# Nanobody replacements against a bacteriocin immunity protein

The target is a bacteriocin immunity protein from Lactobacillus: MFFNKKENEAEEAFKKQLETVANDPAVKANAALSNLIEAAVKKVEKSESIRSIASNLDTQLRSNFAENELPKAVISLQLDLARYSAVGANGVVLK

The starting nanobody, numbered sequentially along its chain: QVQLQESGGGLVQAGGSLRLSCAASGNTRRIGIMGWYRQAPGKEREFVAAITRGGITDYADSVKGRFTISRDNAKNTVYLQMNSLKPEDTAVYYCASGSGLYWGQGTQVTVSS

Backbone model:
Amino acid sequence: MFFNKKENEAEEAFKKQLETVANDPAVKANAALSNLIEAAVKKVEKSESIRSIASNLDTQLRSNFAENELPKAVISLQLDLARYSAVGANGVVLK
Amino acid sequence: QVQLQESGGGLVQAGGSLRLSCAASGNTRRIGIMGWYRQAPGKEREFVAAITRGGITDYADSVKGRFTISRDNAKNTVYLQMNSLKPEDTAVYYCASGSGLYWGQGTQVTVSS
């Protein structure tokens, strides 16, 4: 039942990371950006795959924004999302 | 739809250097962040370095100061300059897109003591 303790820790850490980015003042000032981040939070709450959430959010960010339009907090997030897309939950808890 | 091909691996003595290349072809407009990952026998695949299209980089702590990732967007190629190599850097090195959808076949790096 609880064989995936590391996975649960990764989900909590990822959710906290996304919430921190969502609360960034530059992110809050941009409704389209805020909506994408909050949608990802909801997917983590539903225990969707970290790999899938990261891949999808990265794709949506790149589809809707040029890199120079993104706050620094979101650029840092995108680098992390690439790692999570590649190595899954372990990428969240290990660097 | 996108093909990634690594090159530049090989055998090198500890303290030596290698430069890996990752050439992307196909529908490369879908490629944003590119990264290098590595896997040693019996270990899980681990992050090495990543770079945004605009050149912002991130590195695993174990390679900071020794490895440098760079890219040439006109050539759709990403590089990993590996200096001060150690036996623990021995692994198959993979290039991957930030979405995790596209991976190269890997190139072997072996660092002898």

All structures and binding effects here are computed predictions, and none has been tested by experiment.

## 1. I31L

The I31L mutant, changed in CDR1, is predicted to bind more tightly than the starting design and becomes the best design so far. Isoleucine makes no steady contact with the target, whereas leucine grazes target R62. Elsewhere, binder Y37 loses its packing on target V87, and binder D58 its salt bridge to target K95. These contacts hardly explain the gain, though leucine, which branches farther from the backbone, may suit the loop's shape better.

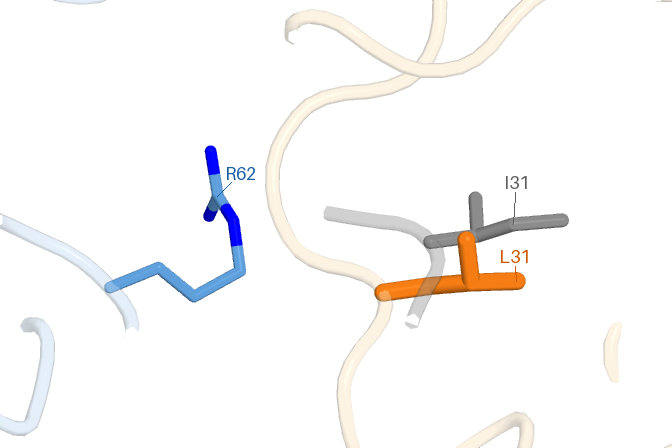
I31L beside target R62, with the old side chain in gray, the new one in orange and target residues in blue. Throughout, dashed lines are the polar contacts of just the one model drawn; some don't hold up in repeat predictions, and the text doesn't count them.

## 2. G32Q

Replacing the next CDR1 residue, G32Q, gives a mutant predicted to bind far more weakly, so I31L alone is kept. Glycine only brushes target R62, while glutamine packs against it and hydrogen-bonds to target Q78. However, binder R30 now lies near the like charge of target R62. That repulsion, or the loss of glycine's backbone freedom, may outweigh the added contacts.

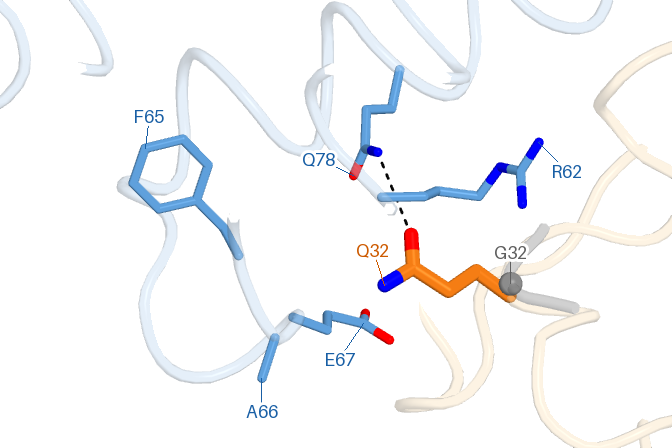
G32Q with target R62, F65, A66, E67 and Q78.

## 3. G100R

With G100R in CDR3, the nanobody is predicted to bind much more weakly, and the replacement is dropped. Glycine lightly touches target S85, but the arginine mutant has no reliable bound structure. A long, charged side chain may not fit where the loop approaches the target helix.

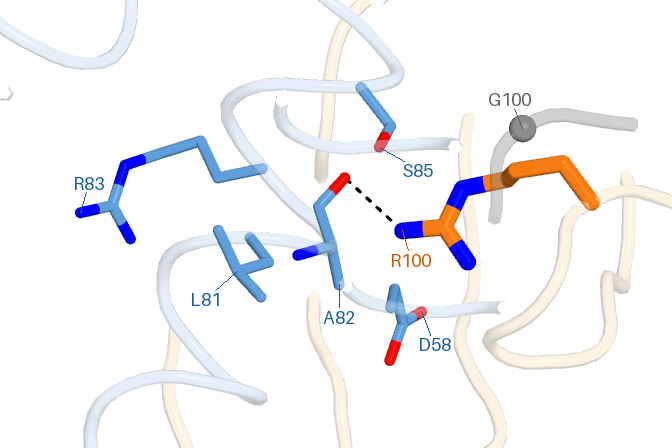
G100R with target D58, L81, A82, R83 and S85.

## 4. T52K/R53K/G98Q

The T52K/R53K/G98Q mutant is predicted to bind far more weakly and is set aside. In the best design so far, CDR2 holds target E67 through hydrogen bonds from T52 and the backbone of R53, and T52 also packs on target L79. In CDR3, the backbone of G98 bonds to target S85. Lysines might seem good partners for a glutamate, yet the mutant cannot be placed with confidence, and the three effects cannot be separated.

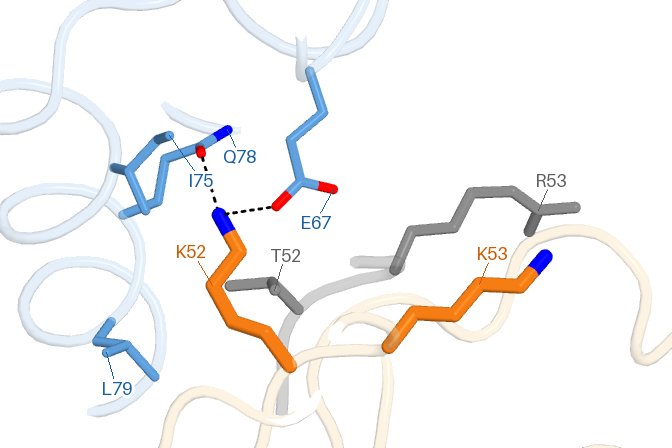
T52K and R53K with target E67, I75, Q78 and L79.

## 5. R30N/I33R/G98S

Combining R30N/I33R/G98S yields a mutant predicted to bind much more weakly, and none of these is retained. Beforehand, binder R30 skims target R62 and S63, I33 packs on target Q78 and L79, and the G98 backbone bonds to target S85. The mutant's binding mode is uncertain. Putting a charge in place of the nonpolar I33 could be costly, but either other replacement could also be responsible.

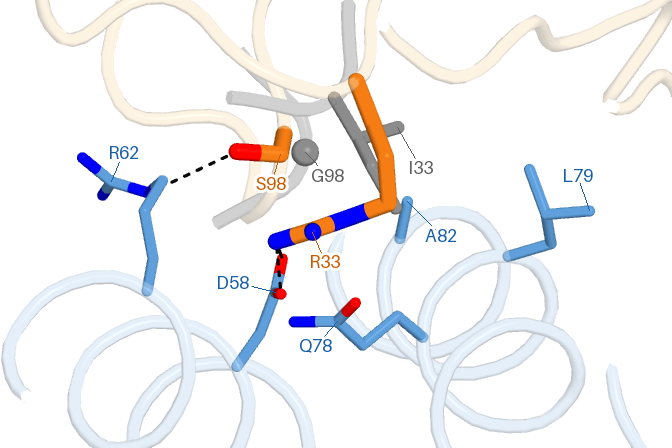
I33R and G98S with target D58, R62, Q78, L79 and A82.

## 6. G54D/D58E/G98S

The G54D/D58E/G98S mutant is predicted to bind far more weakly, leaving the best design so far unchanged. In CDR2, the G54 backbone normally bonds to target E67, while binder D58 rests on target L79 and forms a salt bridge with target R83, close to the acidic target D80. No dependable complex emerges for the mutant. Aspartate at 54 might repel E67, and the longer glutamate at 58 might misplace its charge. Adding a side chain at 98 may also disturb the bond to target S85.

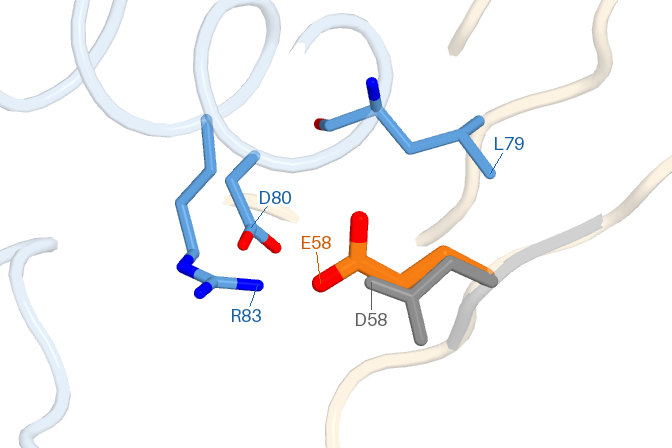
D58E with target L79, D80 and R83, the mutant laid onto the earlier design's pose.

## 7. G98Q

On its own, G98Q is predicted to make the nanobody bind much more weakly, and it is discarded. Glutamine preserves glycine's backbone bond to target S85, packs on target D58, L81 and A82, and hydrogen-bonds to the backbone of target Q78. But the nanobody shifts, and its framework loses the E44 hydrogen bond to target N90 and the W103 packing on target A86. The side chain seems to gain its contacts by displacing the binder, which may also have contributed to the result for T52K/R53K/G98Q.

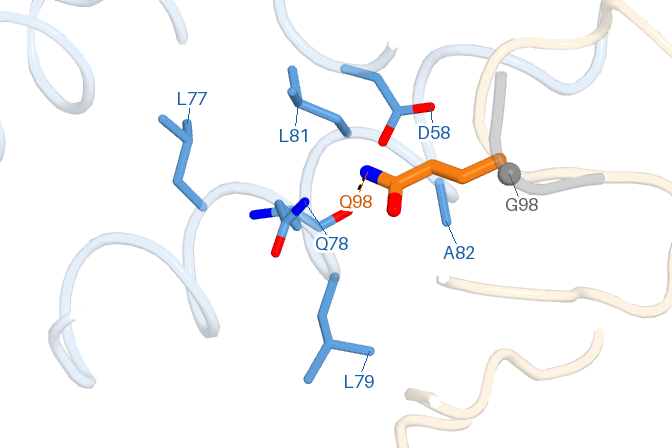
G98Q with target D58, Q78, L79, L81 and A82.

## 8. I33L

The CDR1 mutant I33L is predicted to bind far more weakly, so isoleucine stays. It packs on target Q78 and L79, whereas leucine leaves the complex without a trustworthy arrangement. Because the two residues match in size and are both nonpolar, shape is the likely issue. This site may prefer branching at the β-carbon, next to the backbone.

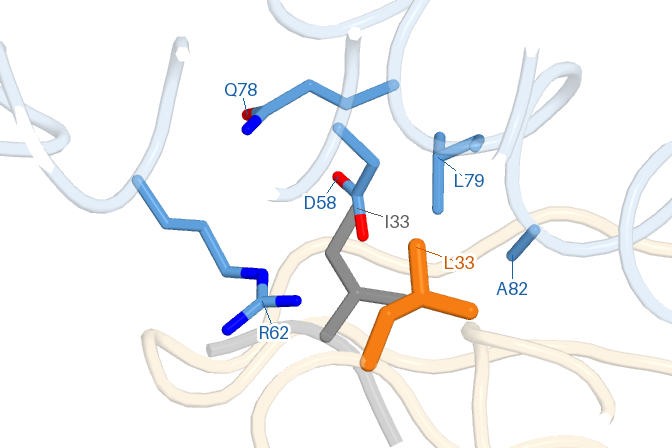
I33L with target D58, R62, Q78, L79 and A82.

## 9. S99H

Changing CDR3 by S99H gives a mutant predicted to bind more weakly, and serine is retained. The serine backbone hydrogen-bonds to target S55 and D58. Histidine gives up those bonds and packs on target A54, D58 and L81. The nanobody moves, gaining some contacts but parting binder W103 from target A86. A small residue probably lets this backbone reach its partners more easily.

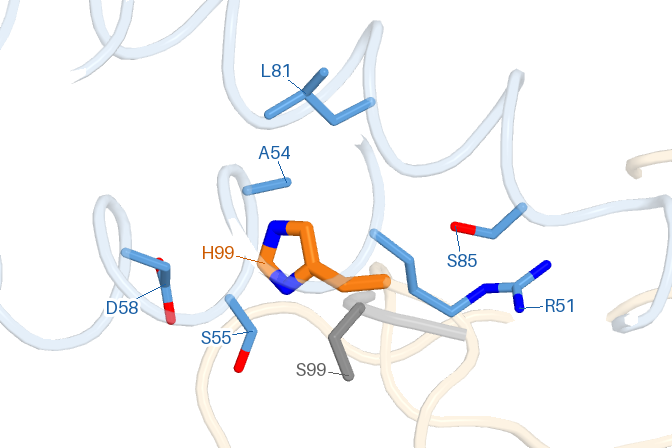
S99H with target A54, S55, D58, L81 and S85, the old binder laid onto the new pose.

## 10. I33V

The I33V mutant is predicted to bind more tightly, making I31L/I33V the best design so far. Valine keeps isoleucine's packing on target Q78 but no longer packs on target L79, and framework Y37 gains packing on target A82. Valine is one carbon smaller and still β-branched. Together with the leucine result, this suggests a confined site where a compact branch lets neighboring residues settle against the helix.

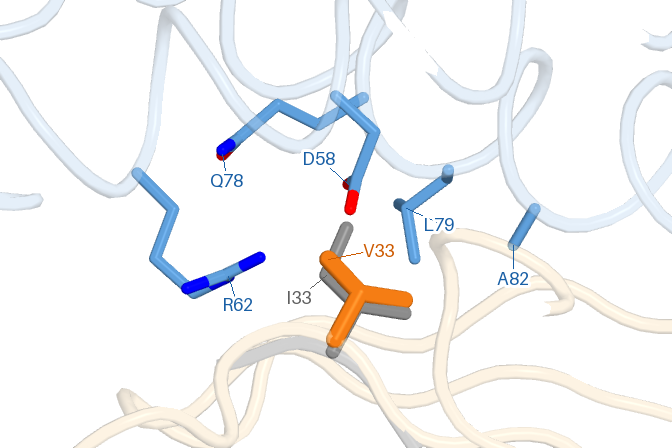
I33V with target D58, R62, Q78, L79 and A82.

## 11. I51F/T52W/I56E

Three CDR2 replacements, I51F/T52W/I56E, produce a mutant predicted to bind much more weakly, and all are dropped. Originally, binder I51 grazes target L79, T52 packs on it while bonding to target E67, and I56 lies against target I75. Where the mutant would sit is unresolved. The aromatic rings may crowd the surface, tryptophan lacks threonine's hydroxyl, and glutamate brings charge to a hydrophobic contact. Any of these could matter.

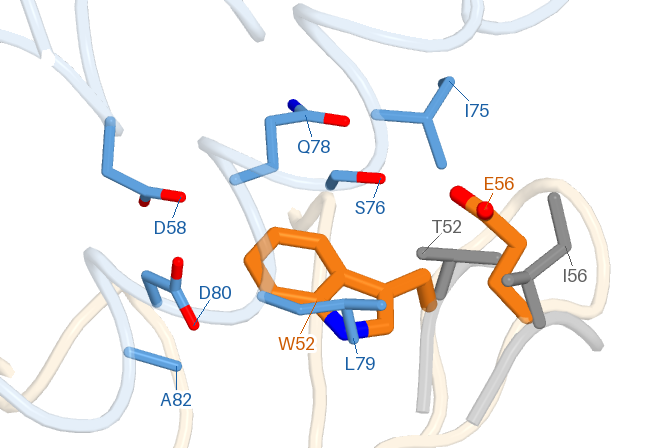
T52W and I56E with target I75, Q78, L79 and D80, the mutant laid onto the earlier design's pose.

## 12. S99R

With S99R, the nanobody is predicted to bind far more weakly, so serine again stays. Its backbone bonds to target S55 and D58, and arginine might be expected to pair with that aspartate. Instead, no credible bound position is found. As with histidine, bulk at this CDR3 position seems to interfere with a close backbone approach.

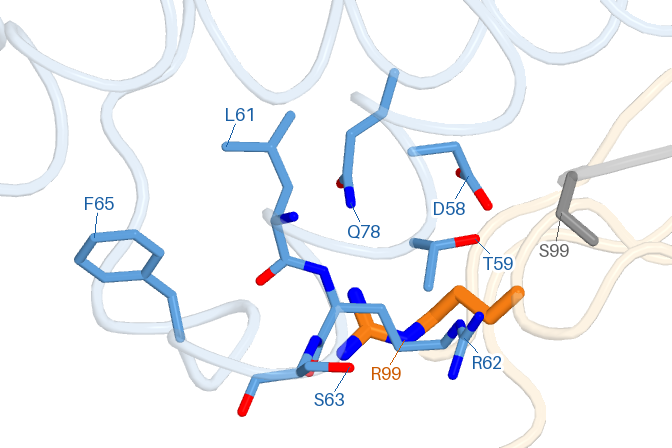
S99R with target D58, T59, R62 and Q78, the mutant laid onto the earlier design's pose.

## 13. D58I

The binder mutant D58I is predicted to bind much more weakly and is not carried forward. Aspartate packs on target L79 and pairs with target R83, despite the nearby negative charge of target D80. Isoleucine would remove that repulsion and offer L79 a nonpolar partner, but its complex cannot be modeled confidently. The salt bridge, and perhaps aspartate's compact shape, appear to be worth more.

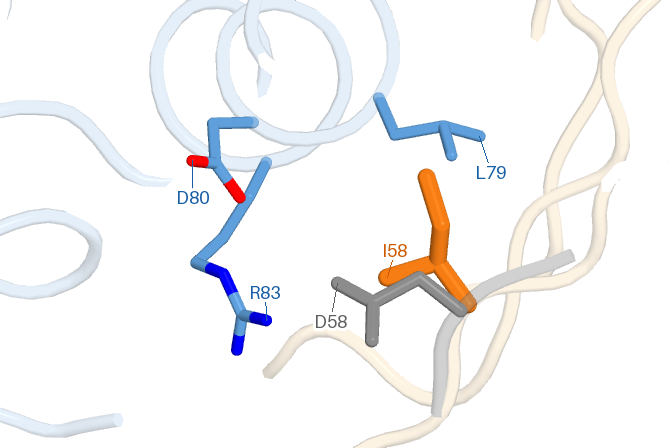
Binder D58I with target L79, D80 and R83, the mutant laid onto the earlier design's pose.

## 14. V33H/I51L/I56V

Introducing V33H/I51L/I56V gives a mutant predicted to bind far more weakly, and I31L/I33V stands. Local contacts change little: binder H33 still packs on target Q78, L51 still grazes target L79, and V56 keeps target I75 while adding L79. Elsewhere, the binder R30 backbone loses its bond to target R62, and binder Y37 trades packing on target A82 for V87. A ring at the apparently confined position 33 is a plausible cause, but it is not tested alone.

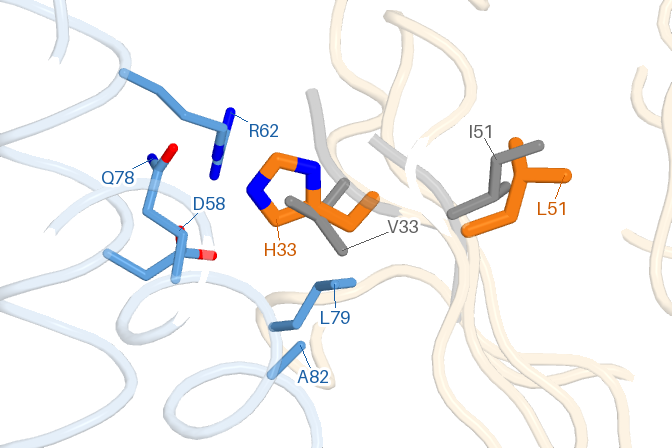
V33H and I51L with target D58, R62, Q78, L79 and A82.

## 15. R53Y/D58G/S99Y

The R53Y/D58G/S99Y mutant is predicted to bind more weakly and is left behind. Binder Y53 packs on target R62 in place of the backbone bond to target E67. Glycine at 58 forfeits the salt bridge to target R83 and merely brushes target L79. Binder Y99 packs broadly on target A54, S55, D58, L81 and A82, and its backbone bonds switch from target S55 and D58 to R51 and S85.

The nanobody shifts, breaking the backbone bonds from binder R30 to target R62 and from binder G98 and G100 to target S85. The added aromatic packing apparently fails to repay these combined losses.

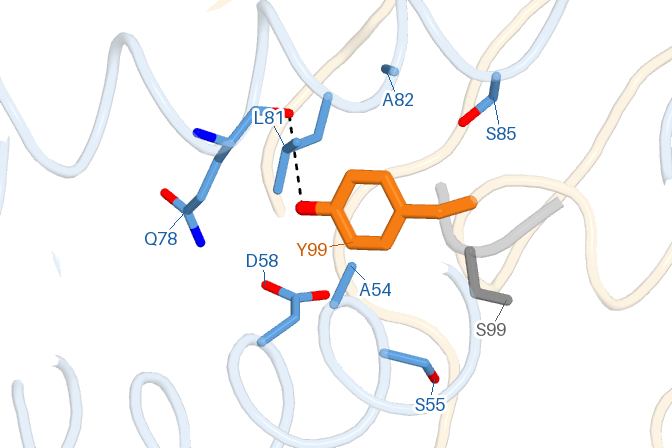
S99Y with target A54, S55, D58, L81, A82 and S85, the old binder laid onto the new pose.

## 16. L31I

Restoring the original CDR1 residue by L31I yields a mutant predicted to bind more weakly, so leucine is kept. The light touch on target R62 disappears, binder Y37 exchanges packing on target A82 for V87, and framework R45 loses a hydrogen bond to the backbone of target A86. Leucine is thus favored with either isoleucine or valine at 33, perhaps through an indirect effect on how the nanobody sits.

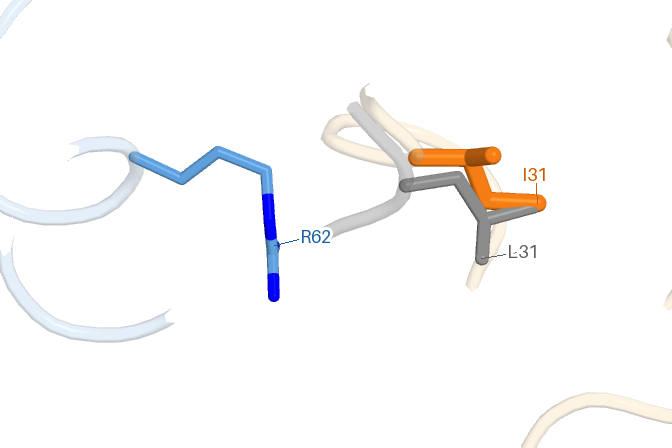
L31I beside target R62.

## 17. G32W

The CDR1 replacement G32W is predicted to make the nanobody bind much more weakly, and glycine remains. Where glycine just reaches target R62, tryptophan packs on target R62, A66 and E67. Binder R53 gains a salt bridge to E67, but the hydrogen bonds to that glutamate from T52 and the R53 backbone are lost. Glutamine and tryptophan both add contacts here to no benefit, suggesting that a side chain at 32 disturbs the surrounding loops.

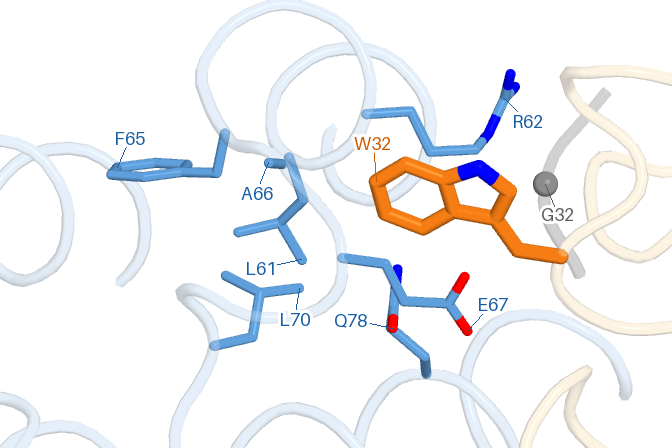
G32W with target L61, R62, F65, A66, E67 and Q78.

## 18. R29S/G54N/I56V

The R29S/G54N/I56V mutant is predicted to bind more tightly and becomes the best design so far. Neither arginine nor serine at CDR1 position 29 contacts the target steadily. In CDR2, N54 retains the backbone bond to target E67 and adds packing against it, as does T52, while V56 preserves the contact with target I75. Binder V33 also gains packing on target A82, although binder R45 loses its bond to the backbone of target A86.

A neutral amide may enclose E67 more fully without repelling it, but no replacement is isolated. I56V also appears in the disfavored V33H/I51L/I56V mutant, so its own contribution is unknown.

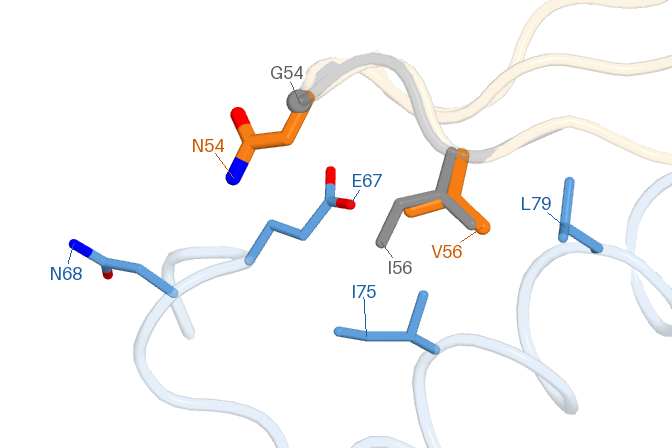
I56V and G54N with target E67, N68, I75 and L79.

## The final design and what the target favors

The best design overall carries R29S/I31L/I33V/G54N/I56V. It is predicted to bind far more tightly than the starting nanobody, with a confidently modeled interface.

Its sequence is: QVQLQESGGGLVQAGGSLRLSCAASGNTSRLGVMGWYRQAPGKEREFVAAITRNGVTDYADSVKGRFTISRDNAKNTVYLQMNSLKPEDTAVYYCASGSGLYWGQGTQVTVSS

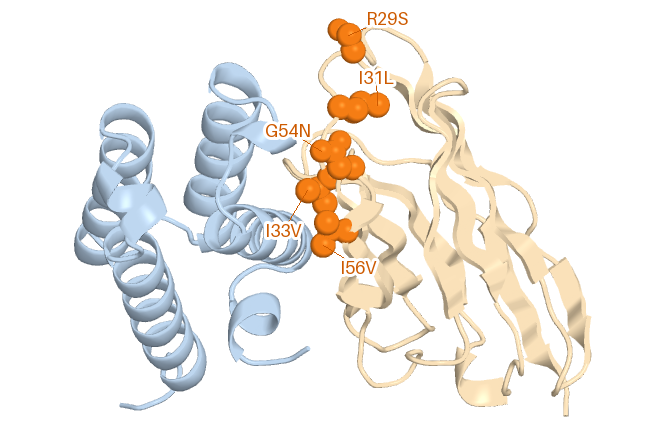
The final complex, with the target in pale blue, the binder in pale orange and the side chains that differ from the start as orange spheres.

The predictions favor compact side chains that let the binder's loops lie close to the target's helices. In CDR1, that means leucine at 31, glycine at 32 and a small β-branched valine at 33 against target Q78 and A82. In CDR3, they favor G98, S99 and G100, whose backbones bond to target S85, S55 and D58.

In CDR2, the favored arrangement surrounds target E67 with hydrogen bonds from T52 and the backbones of R53 and N54. It also places a nonpolar residue at 56 against target I75, and aspartate at binder position 58 to pair with target R83 and K95.

The framework carries part of the interface as well. Binder Y37 bonds to the backbone of target A82 and packs on A86 and V87, while binder F47 packs on target R83, W103 packs on target A86, and E44 bonds to target N90. These framework residues are never replaced, so their roles are inferred from contacts alone.

The predictions argue against bulk at binder positions 32 and 98 to 100, leucine at 33, and a hydrophobic replacement for binder D58. On this target, a side chain that adds contacts is generally disfavored when it unsettles the bonds and packing already in place.